User: How can a nanobody grip a site where small nonpolar patches lie among charged and amide side chains? The target is a RING-type domain-containing protein.

Target sequence: MLELRPNCEACDKDLPPSATEACICSYECTFCRSCVENVLNNVCPNCGGGFTSRPVRPATAHRQNTSLQHQPASTKRVHTPYTLAELKAFSDSLKDIAPQAR

Starting nanobody: QWQLVESGGGLVQAGGSLRLSCTASGRSLSIILMGWYRQTAGNEREWVAFILGRHLTEYADSVKGRFTISRDNAKNTVYLQMNSLKPEDTAVYYCARIERWRGGEPEFVYWGQGTPVTVSS

Predicted complex (target, then binder):
């Protein structure tokens, strides 16, 4: 089940479940769109994969047992262990290769 | 239009401290890569520190351990705390906003007007 994480790992921006600017990689690492586009260049620093927009989980149950009330978002904040220089070096190594060819 | 306004510069004795401020209008600083540069007479501007978000920081070797960059998003302000100041730190300090950082070089850099700092021996 998709884990809805509370923040961008790079800039620490709050990304509540309703945020439309949250992006995830294939391992569900969460970053805001601004960092993905302007700093990470669509390269996840944790896996090297591309990002997609994070889907929104409904606040109310439109089907039985499916909502934020039944499956709450994570409250665990994560911050990148990498320095800004390390993020750029890794991004530069992969940014010119399409995600599907990585 | 966006404006960056630096303040907090002045004259200080060696070993002293100063806190520079950079206030931005128009955008939230929490999603912008911000930095400080400095320039001595007859030289190019040199990088001092960068901050992305609240925590991701990087410093030039010459200031590491003495200077701290931080931000207060409620005030749209980025700070440079300068401790253990040396005469070599004498320069005009510029706040910079970096819109995009690709290919190893900053892109779309917007500058403030600068705040002079003089460190006397």

Expert: It must cover those patches without stranding polar groups away from water. Initially, binder L52 in CDR2 rests against target C11, C35 and V39, while W101 in CDR3 meets target L84 and K88 and forms a backbone hydrogen bond with target N38. Numbering runs sequentially along each chain, without an antibody scheme.

All structures and binding effects here are computed predictions, not measurements. Each mutant is compared with the parent sequence, the best design so far, and only improvements carry forward.

User: What do the binder swaps I31V, R54S and F108D do?

Expert: Predicted binding is essentially unchanged. V31 keeps the contact with target K13, and position 108 stays off the interface. S54 loses a salt bridge to target D12 and a backbone hydrogen bond to target C11, suggesting that these are dispensable or compensated.

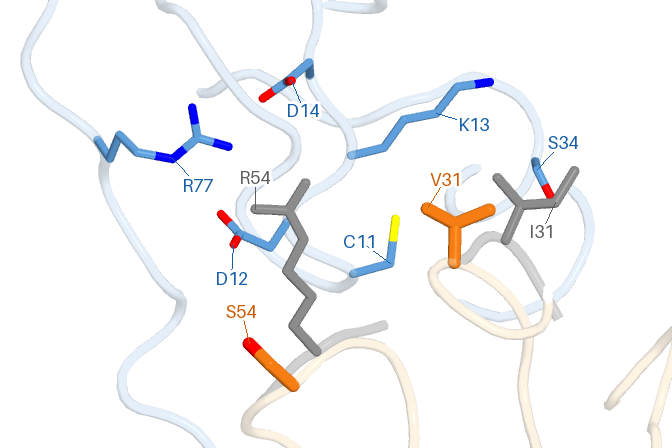
R54S and I31V near target C11, D12 and K13, with old side chains gray, new ones orange and target residues blue. Dashes in these pictures mark polar contacts in a single prediction; the text follows the consensus of the predictions, so the two can differ.

User: And L56Y with G103T?

Expert: The mutant underperforms in silico. L56 lay against target T80 and L84, while G103 skimmed target K88, D92 and K95. Both replacements are bulkier, but without a reliable pose, crowding is only a guess.

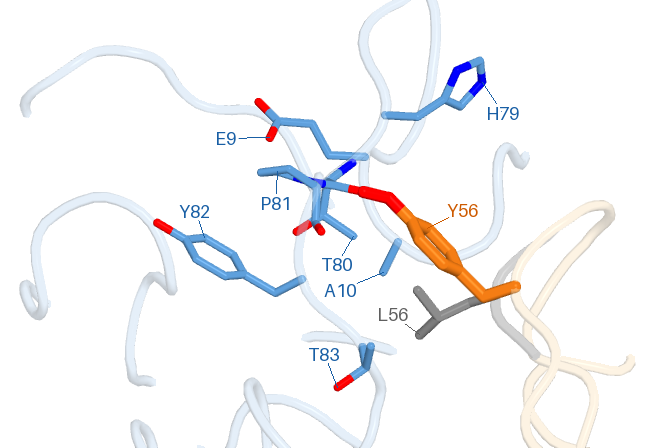
L56Y near target A10, T80 and T83.

User: What about L33R and R102P?

Expert: They bring a predicted loss, with an uncertain pose. R102 hydrogen-bonded to target N41, and proline has no donor to offer. L33R may also place a charge beside nonpolar target L84.

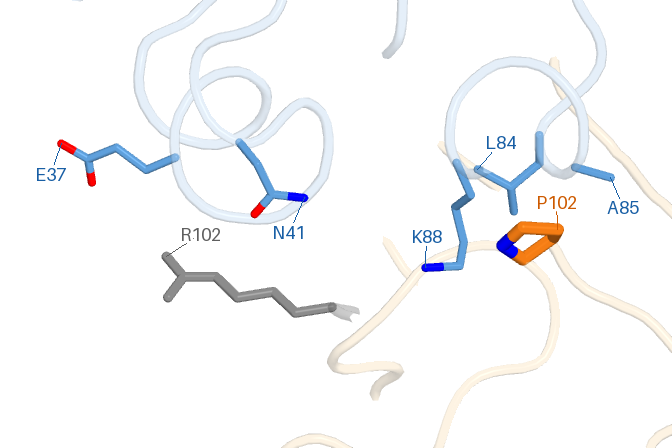
R102P near target E37 and N41, with the mutant laid onto the earlier pose.

User: F50L and W101L?

Expert: These are predicted to be harmless, without a gain. L101 keeps the backbone bond to target N38 and adds one to target N41, but leaves target L84, which L50 now contacts more fully. Binder R54 loses its backbone bond to target C11. The changes may offset each other.

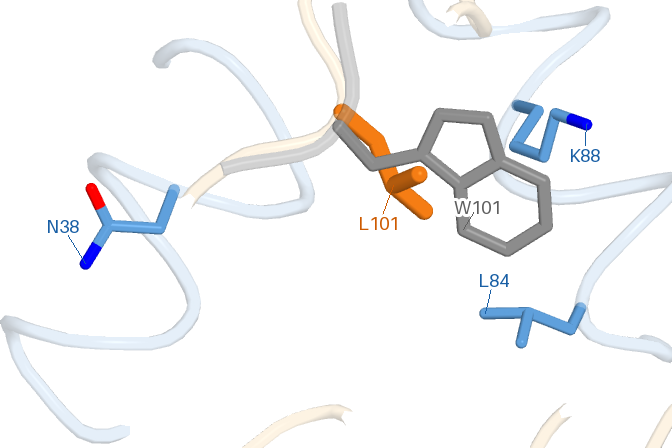
W101L beside target N38, L84 and K88.

User: How do L52I and E99D fare?

Expert: The modelled interaction gets weaker. L52 touched target C11, C35 and V39, and E99 grazed target N38. Isoleucine branches nearer the backbone and may fit that patch poorly, though no dependable pose shows this.

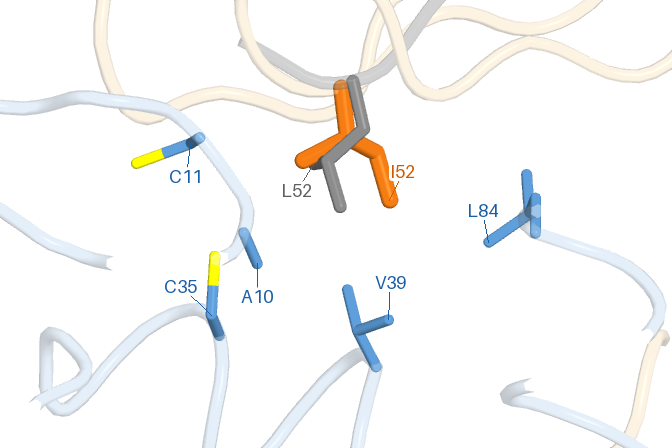
L52I among target C11, C35 and V39.

User: What about L29D and H55F?

Expert: This is a predicted gain, and both swaps enter the parent sequence. F55 meets target D12 and H79 as histidine did, while position 29 has no stable partner. Binder R54 loses its backbone bond to target C11 but also its unfavorable proximity to positive target R77. That relief may help, though neither swap is isolated.

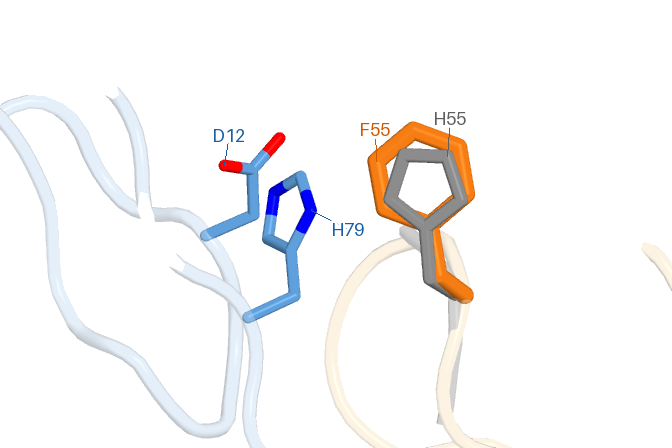
H55F beside target D12 and H79.

User: S30N with I32F?

Expert: The modelled interaction stays about level. Position 30 loses a faint contact with target S34. F32 keeps target S34 and exchanges target C35 for V39, plausibly an even nonpolar trade.

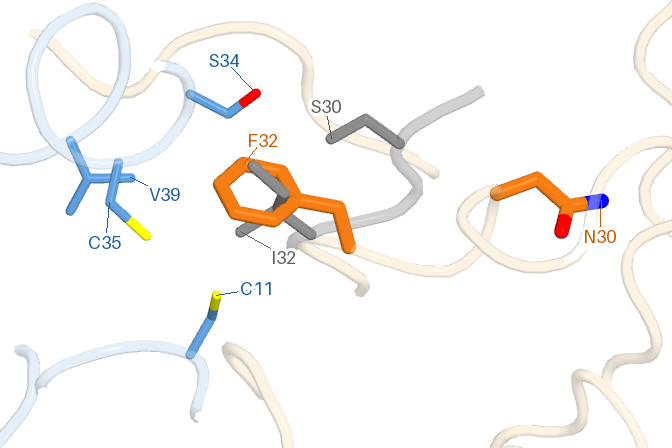
I32F and S30N near target S34, C35 and V39.

User: What happens with I32E, L56Q and R100Y?

Expert: Predicted binding is greatly reduced, and the pose is unresolved. I32 contacted target S34 and C35, L56 met target T80, T83 and L84, and R100 met target N38. Burying glutamate or glutamine in place of hydrocarbon could be costly.

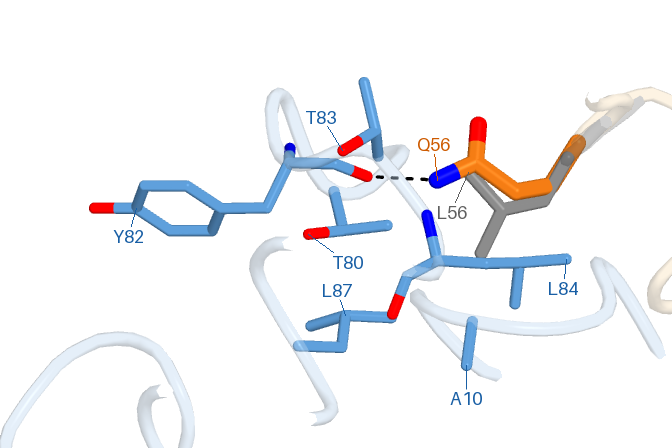
L56Q near target T80, T83 and L84.

User: And F55R with L56I?

Expert: The pair is predicted to be harmful. R55 still meets target D12 and H79, while I56 trades target T80 and T83 for A10. Binder E58 gains hydrogen bonds to the target backbone, but L52 loses target C11 and R54 again approaches target R77. Lost packing and repulsion may outweigh the new bonds.

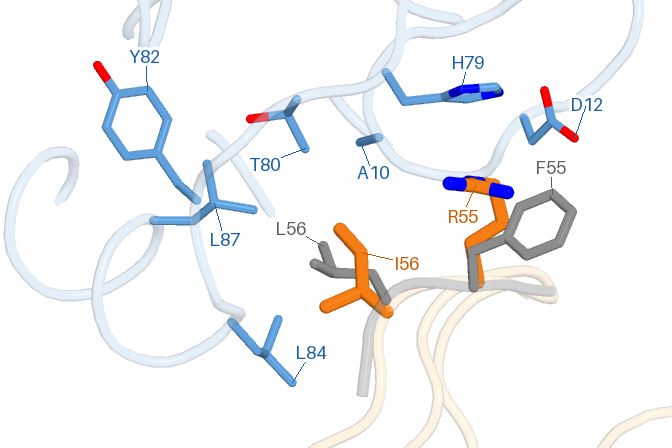
L56I and F55R near target A10, D12, H79 and L84.

User: L56F and E99S?

Expert: They give a large predicted loss. L56 sat against target T80, T83 and L84, whereas E99 only brushed target N38. A phenyl ring may be too large at 56, but no trustworthy pose confirms it.

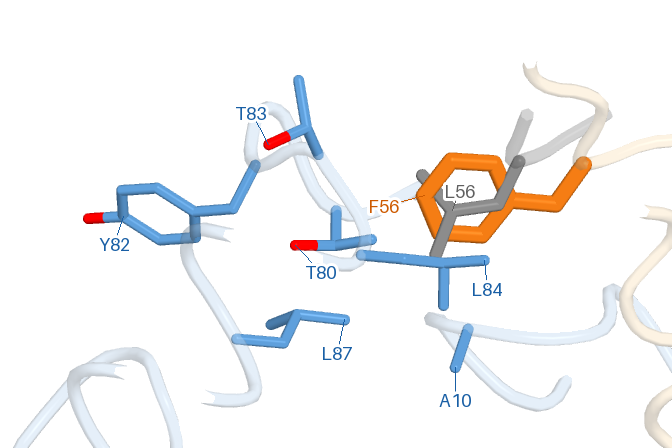
L56F near target T80, T83 and L84.

User: How about I31A, L33I and E99D?

Expert: This mutant outperforms in silico and becomes the parent sequence. A31 reaches target C11 where isoleucine had no lasting contact, perhaps because a smaller residue lets CDR1 approach. Position 33 shifts its light contact from target L84 to V39, and D99 still grazes target N38. E99D is thus tolerable here, casting suspicion on L52I in the earlier loss.

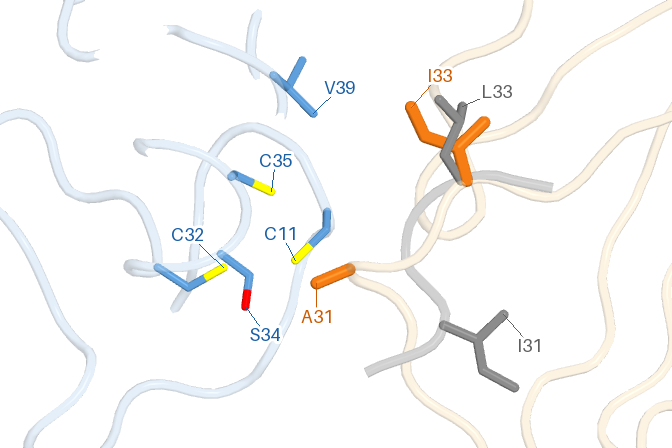
I31A and L33I near target C11 and V39, with the old binder laid onto the new pose.

User: D99R and V109I?

Expert: Predicted binding is about the same. Position 99 only skims target N38 with either charge, and 109 stays out of contact, so neither appears to bear much load.

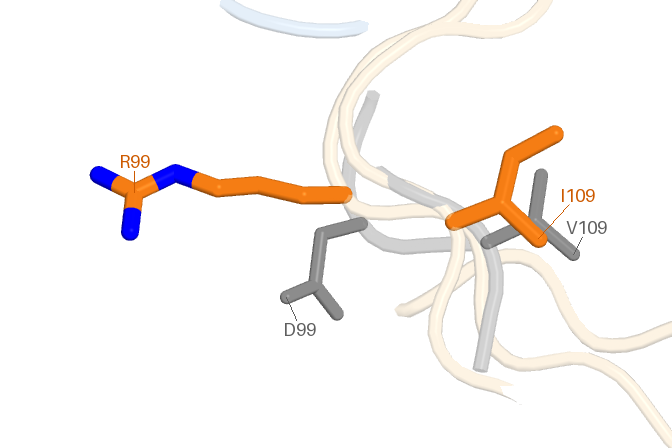
D99R and V109I, with no target residue close enough to draw.

User: What do S28I and R102E do?

Expert: They are predicted to be helpful, and both are kept. Position 102 gives up its hydrogen bond to target N41 and lies loosely near target K88 and K95, where a negative charge plausibly suits. Position 28 remains without a partner. Elsewhere, binder D29 gains a salt bridge to target K13, S30 meets target C11 and W101 meets target V39, although contacts with target A10, N38 and D92 are lost.

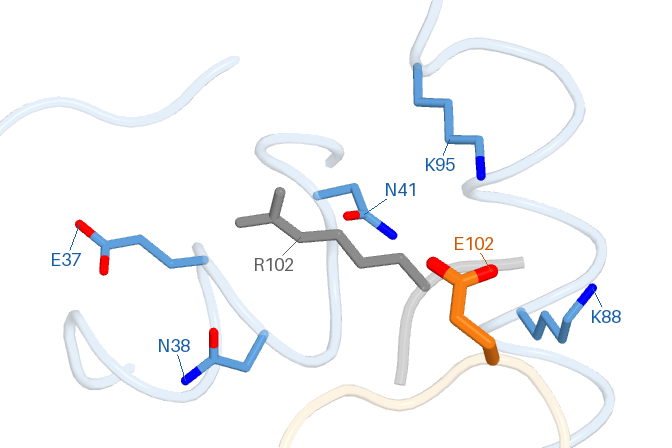
R102E near target N41, K88 and K95.

User: D29Y with L56I?

Expert: The modelled interaction gets much weaker. Y29 forfeits the salt bridge to target K13. I56 keeps leucine's partners and adds target A10, while binder E58 gains a hydrogen bond to target T83 and W101 loses target V39. The missing charge may matter, but L56I also featured in an earlier loss.

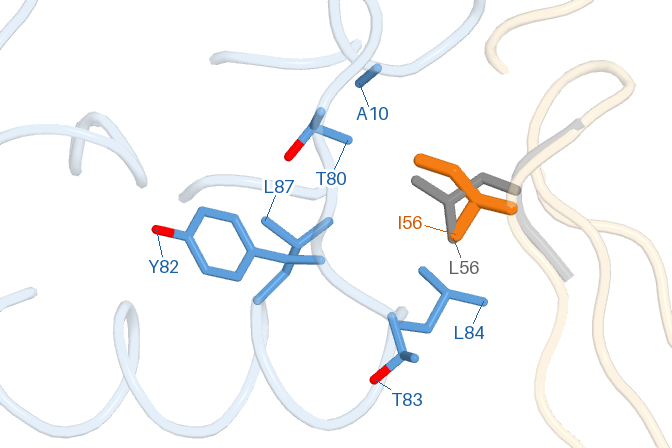
L56I near target A10, T80 and L84.

User: And S30T with L52G?

Expert: The mutant underperforms badly in silico and cannot be placed reliably. S30 touched target C11, and L52 spanned target A10, C11, C35, V39 and L84. Glycine removes that side chain entirely, probably leaving a gap over the nonpolar patch.

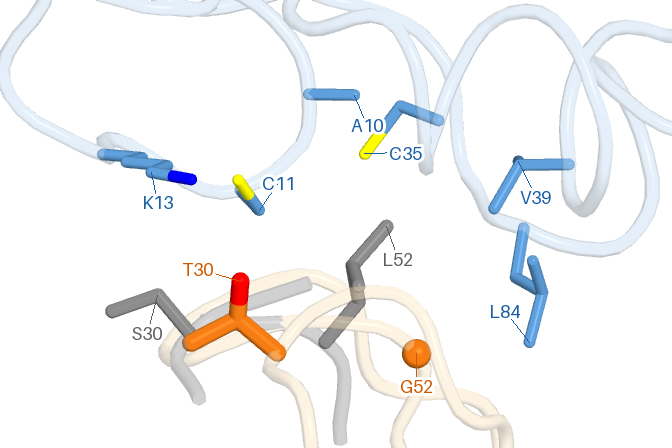
L52G and S30T near target A10, C11, C35 and V39.

User: What about L56N, E102Q and G103Y?

Expert: Predicted binding is reduced. N56 hydrogen-bonds to the backbone of target L84 but loses target T80 and T83. Q102 contacts target N41 yet drops the charge near the target lysines, Y103 makes only glancing contacts, and binder A31 leaves target C11. The new bond apparently does not repay these costs.

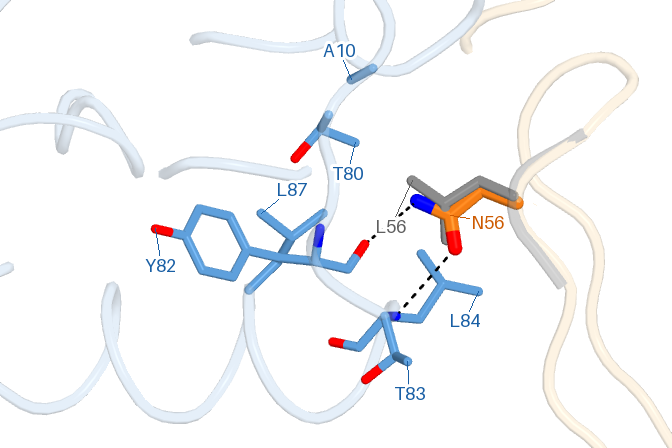
L56N near target T80, T83 and L84.

User: L56H and F108D?

Expert: Predicted binding is improved, and both join the parent sequence. H56 sits more loosely than leucine, brushing target A10, T80, Y82, T83 and L84, while 108 remains out of contact. Binder I33 and F50 now engage target L84, and A31 moves from target C11 to S34. Binder D29 loses its salt bridge, and L52 loses target C35. Repacking around target L84 may explain the gain, which the swapped residues' own contacts do not.

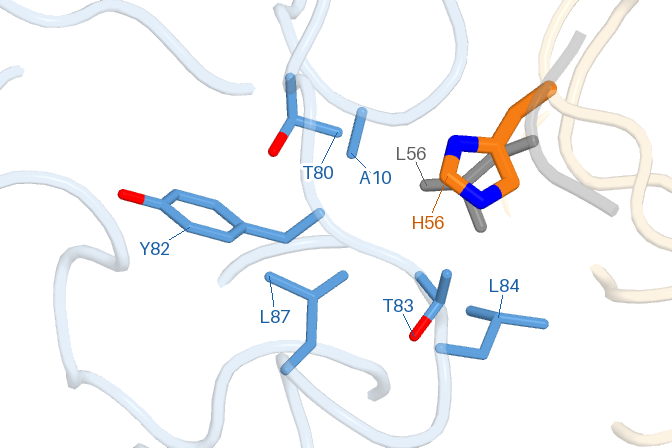
L56H near target A10, T80, Y82, T83 and L84.

User: How do D99L and W101F fare?

Expert: The predicted loss is large. L99 grazes target N38 as aspartate did. F101 still touches target L84 but loses tryptophan's hydrogen bonds to the backbones of target N38 and L84, and binder R100 loses its bond to target N41. An aromatic ring alone seems insufficient.

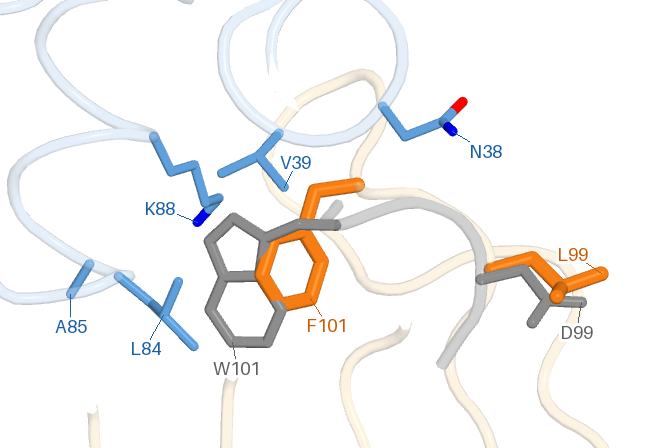
W101F and D99L near target N38, L84 and K88.

User: S30V and W101S?

Expert: They are predicted to be very harmful. V30 loosens the contact with target C11. S101 merely skims target E37 and N38, losing tryptophan's packing and hydrogen bonds. Binder L52 gains target V39, but R100 again loses target N41. Serine is probably too short to span this surface.

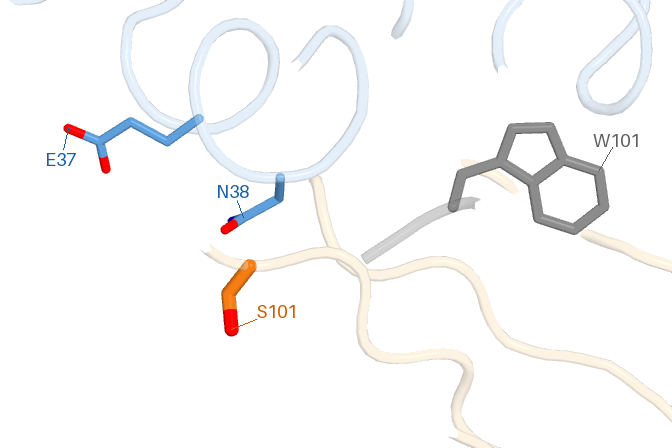
W101S near target E37 and N38, with the old binder laid onto the new pose.

User: Which design comes out best overall?

Expert: The one carrying S28I, L29D, I31A, L33I, H55F, L56H, E99D, R102E and F108D. It far outperforms the start in silico, with a confidently modelled interface.

Final sequence: QWQLVESGGGLVQAGGSLRLSCTASGRIDSAIIMGWYRQTAGNEREWVAFILGRFHTEYADSVKGRFTISRDNAKNTVYLQMNSLKPEDTAVYYCARIDRWEGGEPEDVYWGQGTPVTVSS

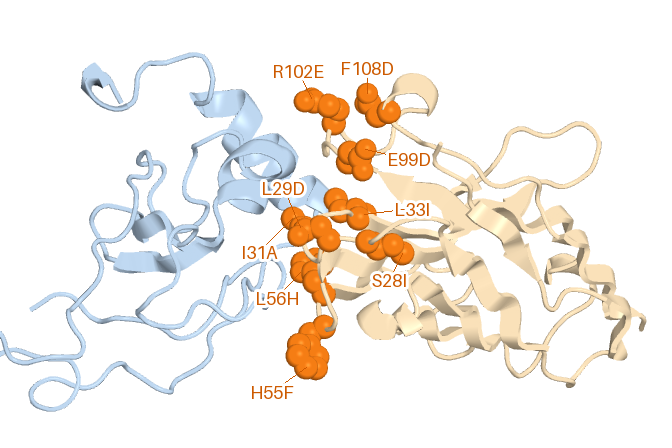
The whole final complex, with the target pale blue, the binder pale orange and side chains that differ from the start as orange spheres.

User: What does this target want from a binder?

Expert: Because swaps came in groups, individual preferences are inferences. The predictions favor leucine at binder 52 against target A10 and C11, with small S30 and A31 against target C11, S34 and C35, and F55 beside target D12. Around target L84, they favor nonpolar I33, F50 and W101. Hydrogen bonds complete the interface: E58 to the backbone of target L84, R100 to target N41, and W101 to the backbones of target N38 and L84. Glutamate at 102 appears to suit the nearby target lysines.

The predictions discourage glycine or isoleucine at 52, and phenylalanine or serine at 101, although leucine there is tolerated alongside F50L in the starting design. At 56 they favor histidine or leucine, since every mutant with tyrosine, phenylalanine, isoleucine, glutamine or asparagine there underperforms in silico.